Antibody Fv variants against a HicB family antitoxin

The target is a type II toxin-antitoxin system HicB family antitoxin from the Terrabacteria group, and the sequence shown may be a single domain of it. HicB proteins are known as the antitoxin partners of HicA toxins.

Target sequence: MNDVRYAMLIQWSDEDQAYIVRLPDWERADRVLGPVTHGDTYEEALQHGLEALDALIASARKHQETLPEPQVFATA

The site combines three surfaces. A loop runs from D30 to P35, with charged D30 and R31 followed by the hydrophobic V32 and L33. Beside it lie strand residues, among them A18, V36, T37 and H38, with acidic E15 and D16 in a nearby loop. The third surface is helical: A52, A55 and L56 are hydrophobic, while S59, K62 and H63 are polar or charged.

The binder is an antibody Fv, numbered sequentially along each chain.

Starting VH and VL: VH: QVQLQESGPGLVKPSETLSLTCAVSGYKYLSLYDWGWIRQPPGKGLEWIGSISYSGTTYYNPSLKSRVTISVDTSKNQFSLKLSSVTAADTAVYYCAGLSSFLGAFDNWGQGTLVTVSS VL: QSVLTQPPSVSAAPGQKVTISCSGSSSNIGNYAVSWYQQLPGTAPKLLIYDVDERPSGIPDRFSGSKSGTSATLGITGLQTGDEADYYCGTFDSNRRYVFGGGTKLEIK

Predicted structure:
Amino acid sequence: MNDVRYAMLIQWSDEDQAYIVRLPDWERADRVLGPVTHGDTYEEALQHGLEALDALIASARKHQETLPEPQVFATA
Amino acid sequence: QVQLQESGPGLVKPSETLSLTCAVSGYKYLSLYDWGWIRQPPGKGLEWIGSISYSGTTYYNPSLKSRVTISVDTSKNQFSLKLSSVTAADTAVYYCAGLSSFLGAFDNWGQGTLVTVSS
Amino acid sequence: QSVLTQPPSVSAAPGQKVTISCSGSSSNIGNYAVSWYQQLPGTAPKLLIYDVDERPSGIPDRFSGSKSGTSATLGITGLQTGDEADYYCGTFDSNRRYVFGGGTKLEIK
Repeated sequence: MNDVRYAMLIQWSDEDQAYIVRLPDWERADRVLGPVTHGDTYEEALQHGLEALDALIASARKHQETLPEPQVFATA
Repeated sequence: QVQLQESGPGLVKPSETLSLTCAVSGYKYLSLYDWGWIRQPPGKGLEWIGSISYSGTTYYNPSLKSRVTISVDTSKNQFSLKLSSVTAADTAVYYCAGLSSFLGAFDNWGQGTLVTVSS
Repeated sequence: QSVLTQPPSVSAAPGQKVTISCSGSSSNIGNYAVSWYQQLPGTAPKLLIYDVDERPSGIPDRFSGSKSGTSATLGITGLQTGDEADYYCGTFDSNRRYVFGGGTKLEIK
């Protein structure tokens, strides 16, 4: 079963004039190099980020690659 | 619509520094890309030299790391390569290319520029 | 070794099919996206396949890719004389470094 508990970071970029989406768990695992998608609104950026994440998971499973370990919100 | 174009001297003397610039145009979302330098000695295969993220983080081929500097000037949409202490073994066609962060691949390449190291 | 191994050359007649292999390791092909690049004579390389088996816009579906374990394969069907080129596989390794294969020359006879 997919445990889709990956983090997503959405930040405005003045240079690109868009919200830029990063997937920190996938970056830490060197499975993406940096920002993966964008959106004109928070809602669009979130939707595009979820699509990118679904594609990455599907590709990793299709090609029998290791999924990155999600770093969830920690408690002491 | 995307274009990358290499520029710089085509002839460099041994022991000097090879210096190239890549001008980039037509990209809509620059934050989604890293920028790479790849070289190809005449009649030989491709060798990745290094890459730089839009934020300035660099990754270098270990075999070249002590001699390589890659930098980016985001205000001009340009990135550069400096390779110090060159020898005849550094004679090659040098390509710049856009490295898509999501695809993990060099999706657009410059035309390449031949640099000859000779006295 | 992190070097990707390809056959130096392959050949076939027009209309036929070829495959080009790319052998690596678990530190590269085994866990990272594999791309293929076509270099026509006298030109820059062009992205042909990314993420093992995906085609960029404009690449016809007679070009295909696959991966099994630590090996990747480029398949080309319906060979045309314009396919005569050098083909390179490429991938990242576990240290965020890019590695190209040695290249394969496709001859159309």

In the starting model, CDR-H1 of VH sat over the target's D16 and the neighboring strands, and CDR-H3 covered L33, V36, A52 and L56. VL reached D30 and L33 through CDR-L1 and CDR-L3, and S59, K62 and H63 through CDR-L2. Every structure and every binding outcome on this page was computed from modelled complexes; nothing was measured. Each variant was built on the baseline, meaning the best design up to that point.

1. The variant with G to L at position 104 of VH should bind the target more tightly than the baseline, which here was the starting design. Position 104 is in CDR-H3. G104 had made only marginal contact with the target's L33, whereas L104 lay against R31, V32 and L33. The likely reason is that a hydrophobic side chain filled space beside hydrophobic target residues where glycine had nothing to offer. A hydrogen bond from VH Y54 to the target's E15 was lost, evidently without canceling the predicted gain. The edit was carried forward.

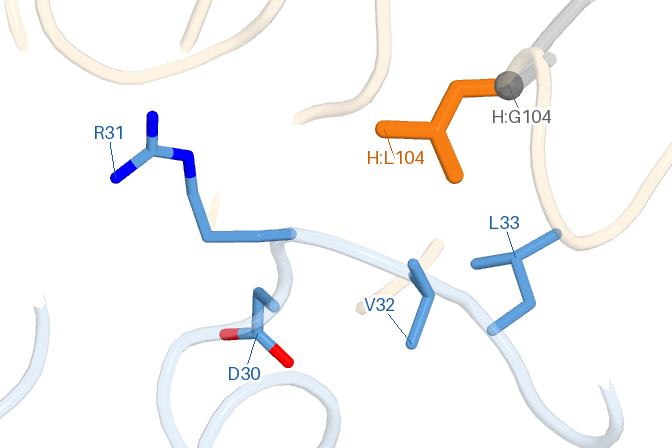
G to L at position 104 of VH, with the old side chain in gray, the new one in orange and the target's D30, R31, V32 and L33 in blue. These views use one predicted model apiece and draw its polar contacts as dashes; the text follows the consensus of the predictions, so the two can differ.

2. The variant with V to T at position 52 of VL: no gain and no loss in predicted binding. This CDR-L2 residue rested against the target's H63 before and after the edit. Threonine is close to valine in size, which probably explains why so little changed. The hydrogen bond between VH Y54 and the target's E15 returned, and VL K67 now touched H63, but neither contact brought a predicted benefit. The baseline kept V52.

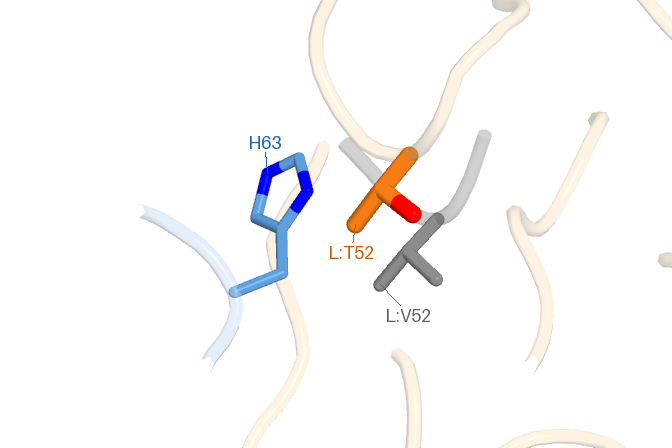
V to T at position 52 of VL, beside the target's H63.

3. What the variant with R to K at position 96 of VL does to predicted binding, relative to the baseline, is essentially nothing. R96, in CDR-L3, had been in contact with the target's L33. K96 turned to D30 instead and formed a salt bridge with it. Both side chains are long and positively charged, so either may suit a site with an acidic residue beside a hydrophobic one. The baseline kept R96.

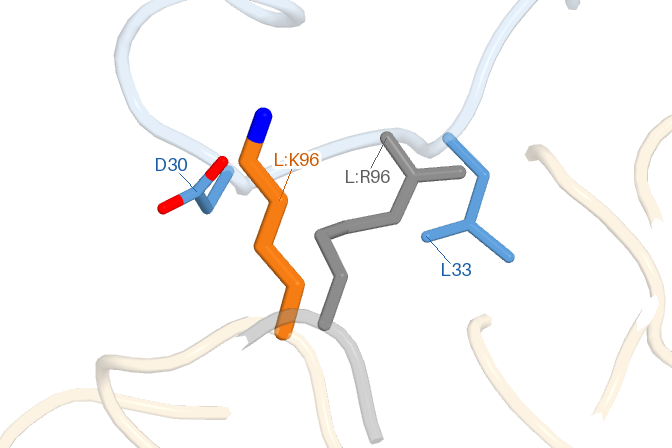
R to K at position 96 of VL, with the target's D30 and L33.

4. The variant with D to E at position 51 of VL should bind the target as well as the baseline. D51, in CDR-L2, was hydrogen-bonded to the target's S59, and E51 made the same bond. The two side chains carry the same charge and differ by one carbon in length, a difference this spot seemed to absorb. The baseline kept D51.

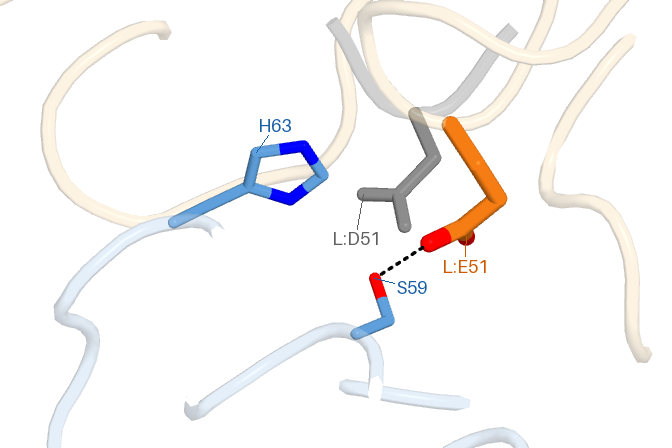
D to E at position 51 of VL, near the target's S59 and H63.

5. The variant with three VH edits, S to D at position 31, S to V at position 101 and L to F at position 104: a large loss in predicted binding. In the baseline, S31 of CDR-H1 was hydrogen-bonded to the target's D16 through both backbone and side chain. S101 of CDR-H3 exchanged backbone hydrogen bonds with L33 and touched G34, while L104 covered R31, V32 and L33. With the edits, the model could not place the binder reliably, so there were no new contacts to read. An aspartate facing the target's D16 would bring two negative charges together, which may have contributed, but the three edits cannot be separated. None was kept.

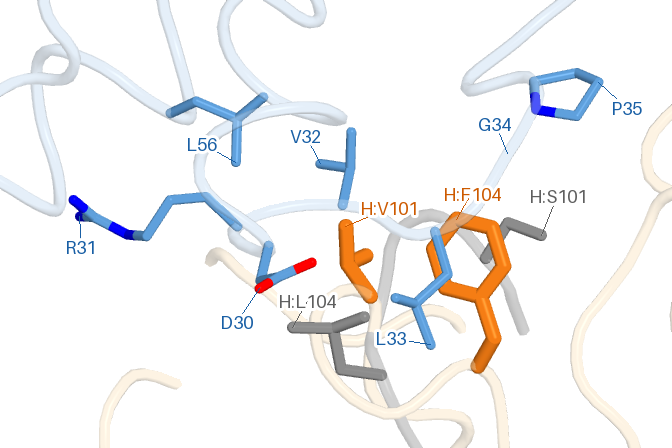
S to V at position 101 and L to F at position 104 of VH, with the target's D30 to P35 and L56.

6. What the variant with S to T at position 100 of VH does to predicted binding, relative to the baseline, is reduce it. S100, in CDR-H3, had only grazed the target's L33, and T100 made no lasting contact at all. The more telling change was next door, where S101 lost its backbone hydrogen bonding with L33. The extra methyl group of threonine may have disturbed the loop enough to cost that link. The baseline kept S100.

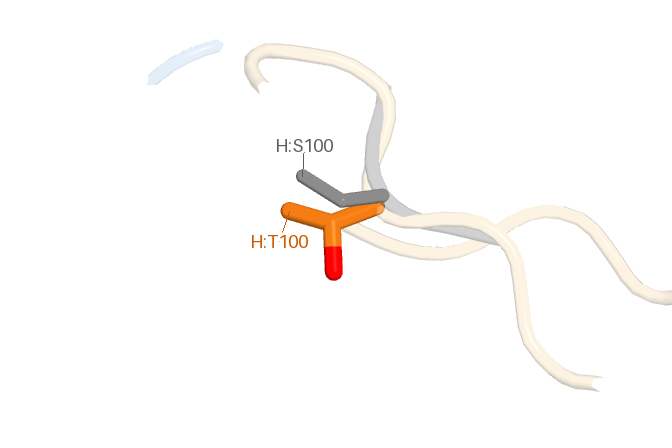
S to T at position 100 of VH, where no target residue is close enough to be drawn.

7. The variant with S to R at position 101 of VH should bind the target less tightly than the baseline. S101 had paired with the target's L33 through backbone hydrogen bonding and touched L33 and G34. R101 kept all of this and reached P35 as well. The contacts therefore do not explain the predicted loss. The baseline kept S101.

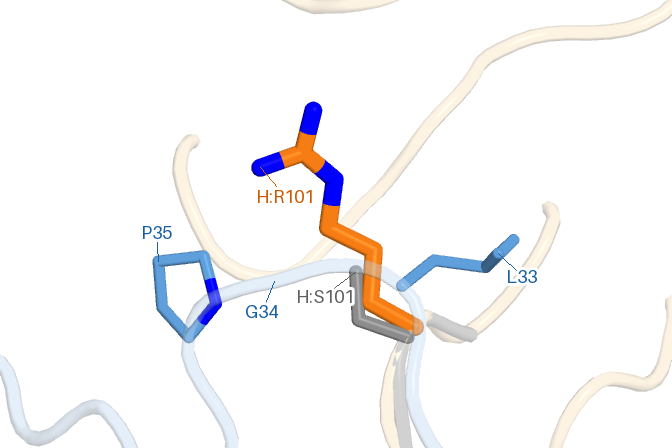
S to R at position 101 of VH, with the target's L33, G34 and P35.

8. The variant with S to W at position 101 of VH: much worse predicted binding. The serine's backbone pairing with L33 and its contact with G34 could not be traced in the new model, which gave no dependable placement of the binder. Tryptophan is far larger than serine, and its bulk was probably too much for this close stretch of the interface. The baseline again kept S101.

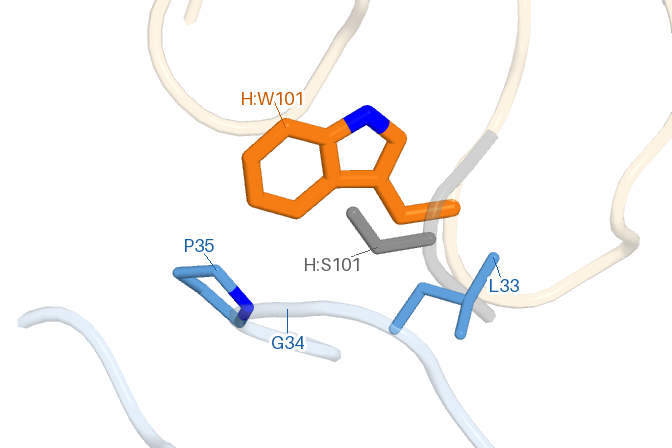
S to W at position 101 of VH, with the target's L33, G34 and P35.

9. What the variant with D to W at position 34 of VH does to predicted binding, relative to the baseline, is improve it. D34, in CDR-H1, had already touched the target's L33. W34 kept that contact and added a side-chain hydrogen bond to the L33 backbone. A large aromatic surface probably suits leucine better than a charged carboxylate does. Elsewhere, VL N31 gained hydrogen bonds to the target's R31 and T66, while VL R96 lost its contact with L33. The edit was carried forward alongside L104.

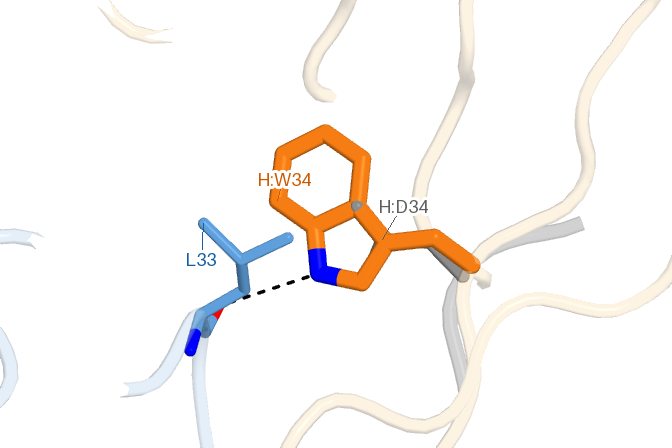
D to W at position 34 of VH, against the target's L33.

10. The variant with F to M at position 102 of VH should bind the target as well as the baseline. F102, in CDR-H3, lay against the target's V36, A52 and L56, and M102 touched the same three residues. Both side chains are large and hydrophobic, which seems to be what this patch asks for, with no sign that an aromatic ring is required. The baseline kept F102.

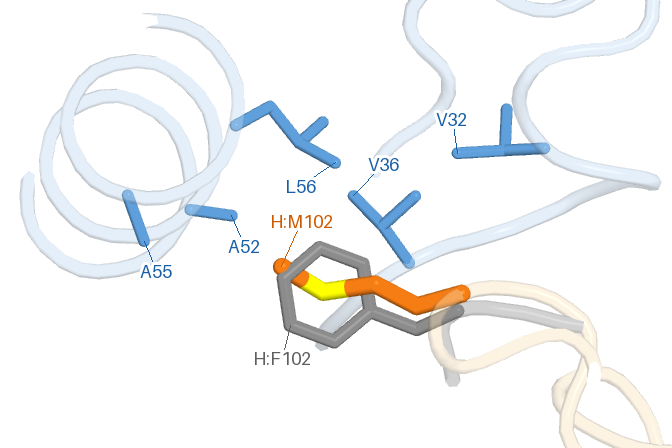
F to M at position 102 of VH, with the target's V32, V36, A52, A55 and L56.

11. The variant with S to A at position 101 of VH: no predicted gain, no predicted loss. A101 preserved the backbone hydrogen bonding with the target's L33 and the contacts with L33 and G34. The serine hydroxyl therefore appears dispensable, since alanine is similarly small and left the backbone pairing intact. The baseline kept S101.

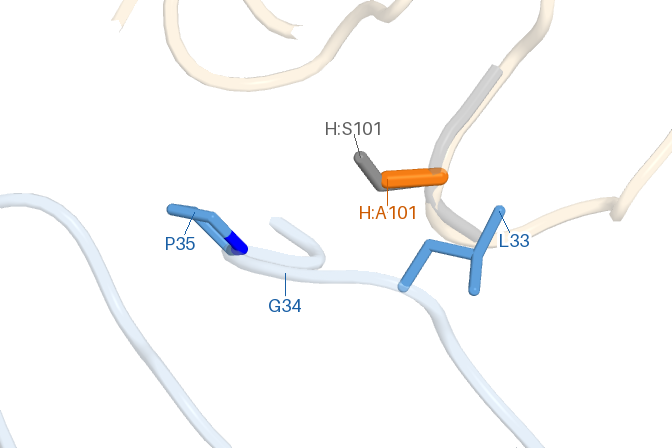
S to A at position 101 of VH, with the target's L33, G34 and P35.

12. What the variant with Y to H at position 54 of VH, F to M at position 102 of VH and V to T at position 52 of VL does to predicted binding, relative to the baseline, is essentially nothing. H54, in CDR-H2, kept the tyrosine's contact with the target's E15 and added a hydrogen bond. M102 and T52 held the same contacts as the residues they replaced. VL K67 gained a contact with H63, while VH L104 lost R31 and VL Y32 lost D30. These small gains and losses may have offset one another. None of the edits was kept.

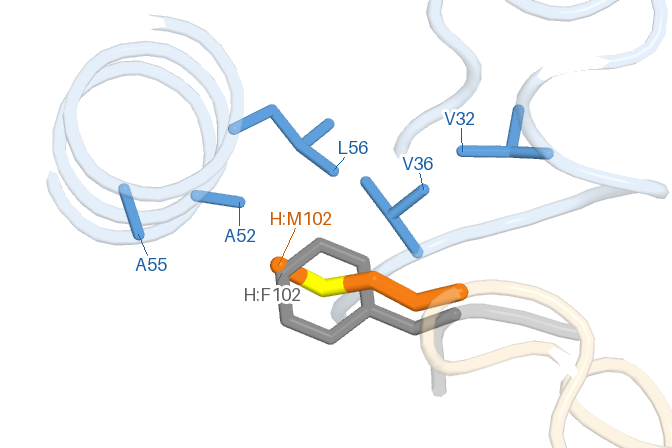
F to M at position 102 of VH in the triple variant, with the target's V32, V36, A52, A55 and L56.

13. The variant with S to G at position 31 of VH, S to I at position 101 of VH and F to W at position 92 of VL should bind the target far less tightly than the baseline. S31 had held the target's D16, S101 had paired with L33, and F92 of CDR-L3 had rested on L33. None of these contacts could be confirmed, because the model again settled on no reliable placement. Glycine has no side chain to replace the serine's hydrogen bond to D16, a possible factor, though the edits were not tested apart. All three were dropped.

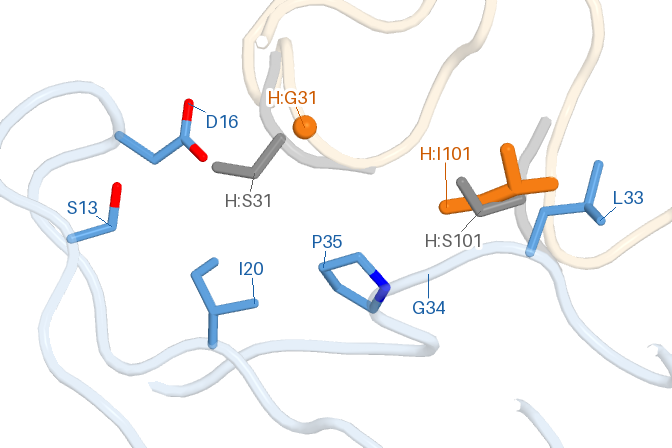
S to G at position 31 and S to I at position 101 of VH, with the target's S13, D16, I20, L33, G34 and P35.

14. The variant with R to K at position 96 of VL, now tried beside W34: predicted binding unchanged. In this baseline R96 already touched the target's D30 and formed a salt bridge with it, and K96 did the same. The shared positive charge probably accounts for the match. The baseline kept R96.

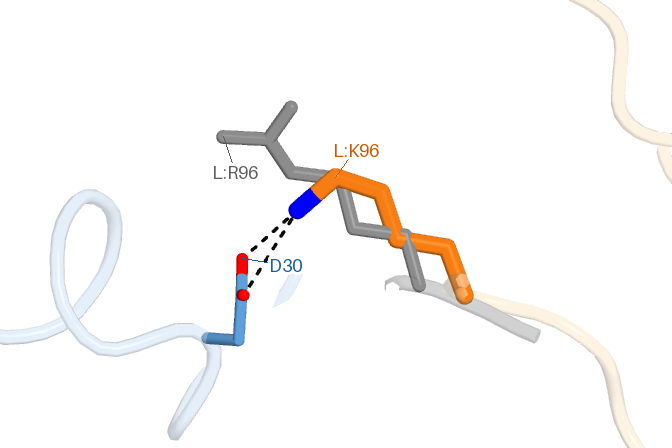
R to K at position 96 of VL, facing the target's D30.

15. What the variant with Y to M at position 54, S to N at position 101 and L to M at position 104, all in VH, does to predicted binding, relative to the baseline, is improve it. M54 nearly gave up the tyrosine's contact with the target's E15. N101 kept the backbone pairing with L33 and the contact with G34, and its side chain added a hydrogen bond to the P35 backbone. M104 held R31, V32 and L33 and also reached D30. The added contacts at 101 and 104 may underlie the gain, but no variant isolated them. The VL N31 hydrogen bonds to R31 and T66 disappeared. All three edits were carried forward.

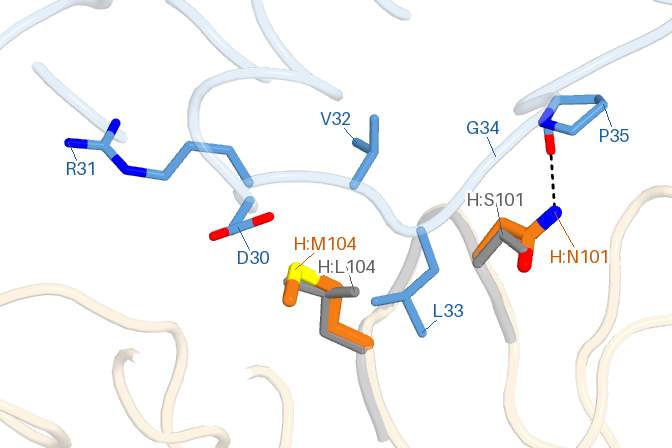
S to N at position 101 and L to M at position 104 of VH, with the target's D30 to P35.

16. The variant with Y to Q at position 29 of VH should bind the target as well as the baseline. Y29, in CDR-H1, had lain against the target's A18 and H38. Q29 lost A18 but kept H38 and formed a hydrogen bond with it. A new polar contact may have made up for the lost aromatic surface. The baseline kept Y29.

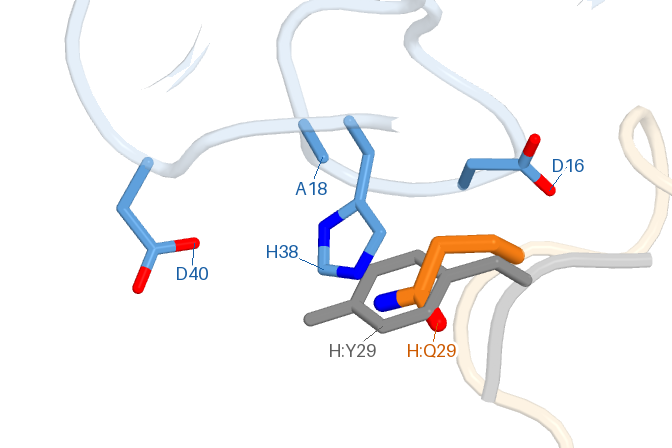
Y to Q at position 29 of VH, with the target's D16, A18, H38 and D40.

The overall best was therefore the design from variant 15. It carries W34, M54, N101 and M104 in VH, with VL unchanged, and its predicted binding is far better than that of the starting design.

Final VH and VL: VH: QVQLQESGPGLVKPSETLSLTCAVSGYKYLSLYWWGWIRQPPGKGLEWIGSISMSGTTYYNPSLKSRVTISVDTSKNQFSLKLSSVTAADTAVYYCAGLSNFLMAFDNWGQGTLVTVSS VL: QSVLTQPPSVSAAPGQKVTISCSGSSSNIGNYAVSWYQQLPGTAPKLLIYDVDERPSGIPDRFSGSKSGTSATLGITGLQTGDEADYYCGTFDSNRRYVFGGGTKLEIK

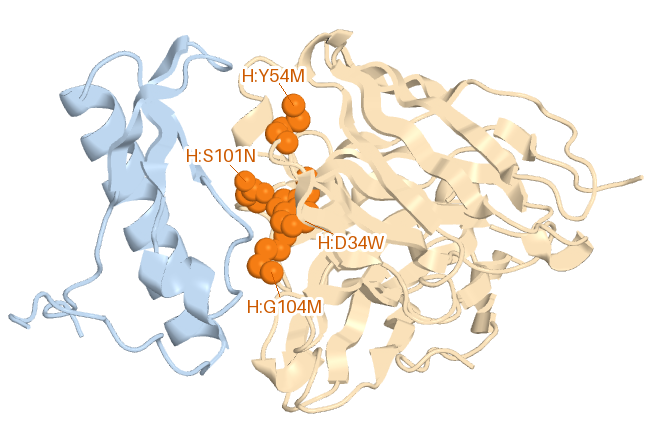
The whole final complex, with the target in pale blue, the binder in pale orange and the side chains that differ from the start as orange spheres.

What this target wants from a binder

The predictions favor a VH built around the target's L33. Position 34 did better with a large aromatic W than with a charged D. Position 104 wants a hydrophobic side chain: L clearly improved on G, and M was part of a later gain, while F appeared only in a failed triple and remains unjudged by itself.

Position 101 calls for restraint. S and A were equivalent, and N came in with a successful group, so a small or modest side chain that preserves the backbone pairing with L33 is the safer choice. R and W were predicted to be harmful there, and V and I appeared only in groups that failed badly. Position 100 is best left as S, since even T was costly.

At position 102, a large hydrophobic residue, F or M, suits V36, A52 and L56. S31 is worth keeping for its hydrogen bonds to D16, although D and G were tried there only alongside other edits. Position 29 accepted either Y or Q, and the contact between position 54 and E15 seems expendable.

In VL, the predictions favor a positive charge at position 96 near D30 and an acidic residue at position 51 near S59, while V and T served equally at position 52 beside H63. These exchanges preserved predicted binding without improving it, and every lesson here still awaits a laboratory test.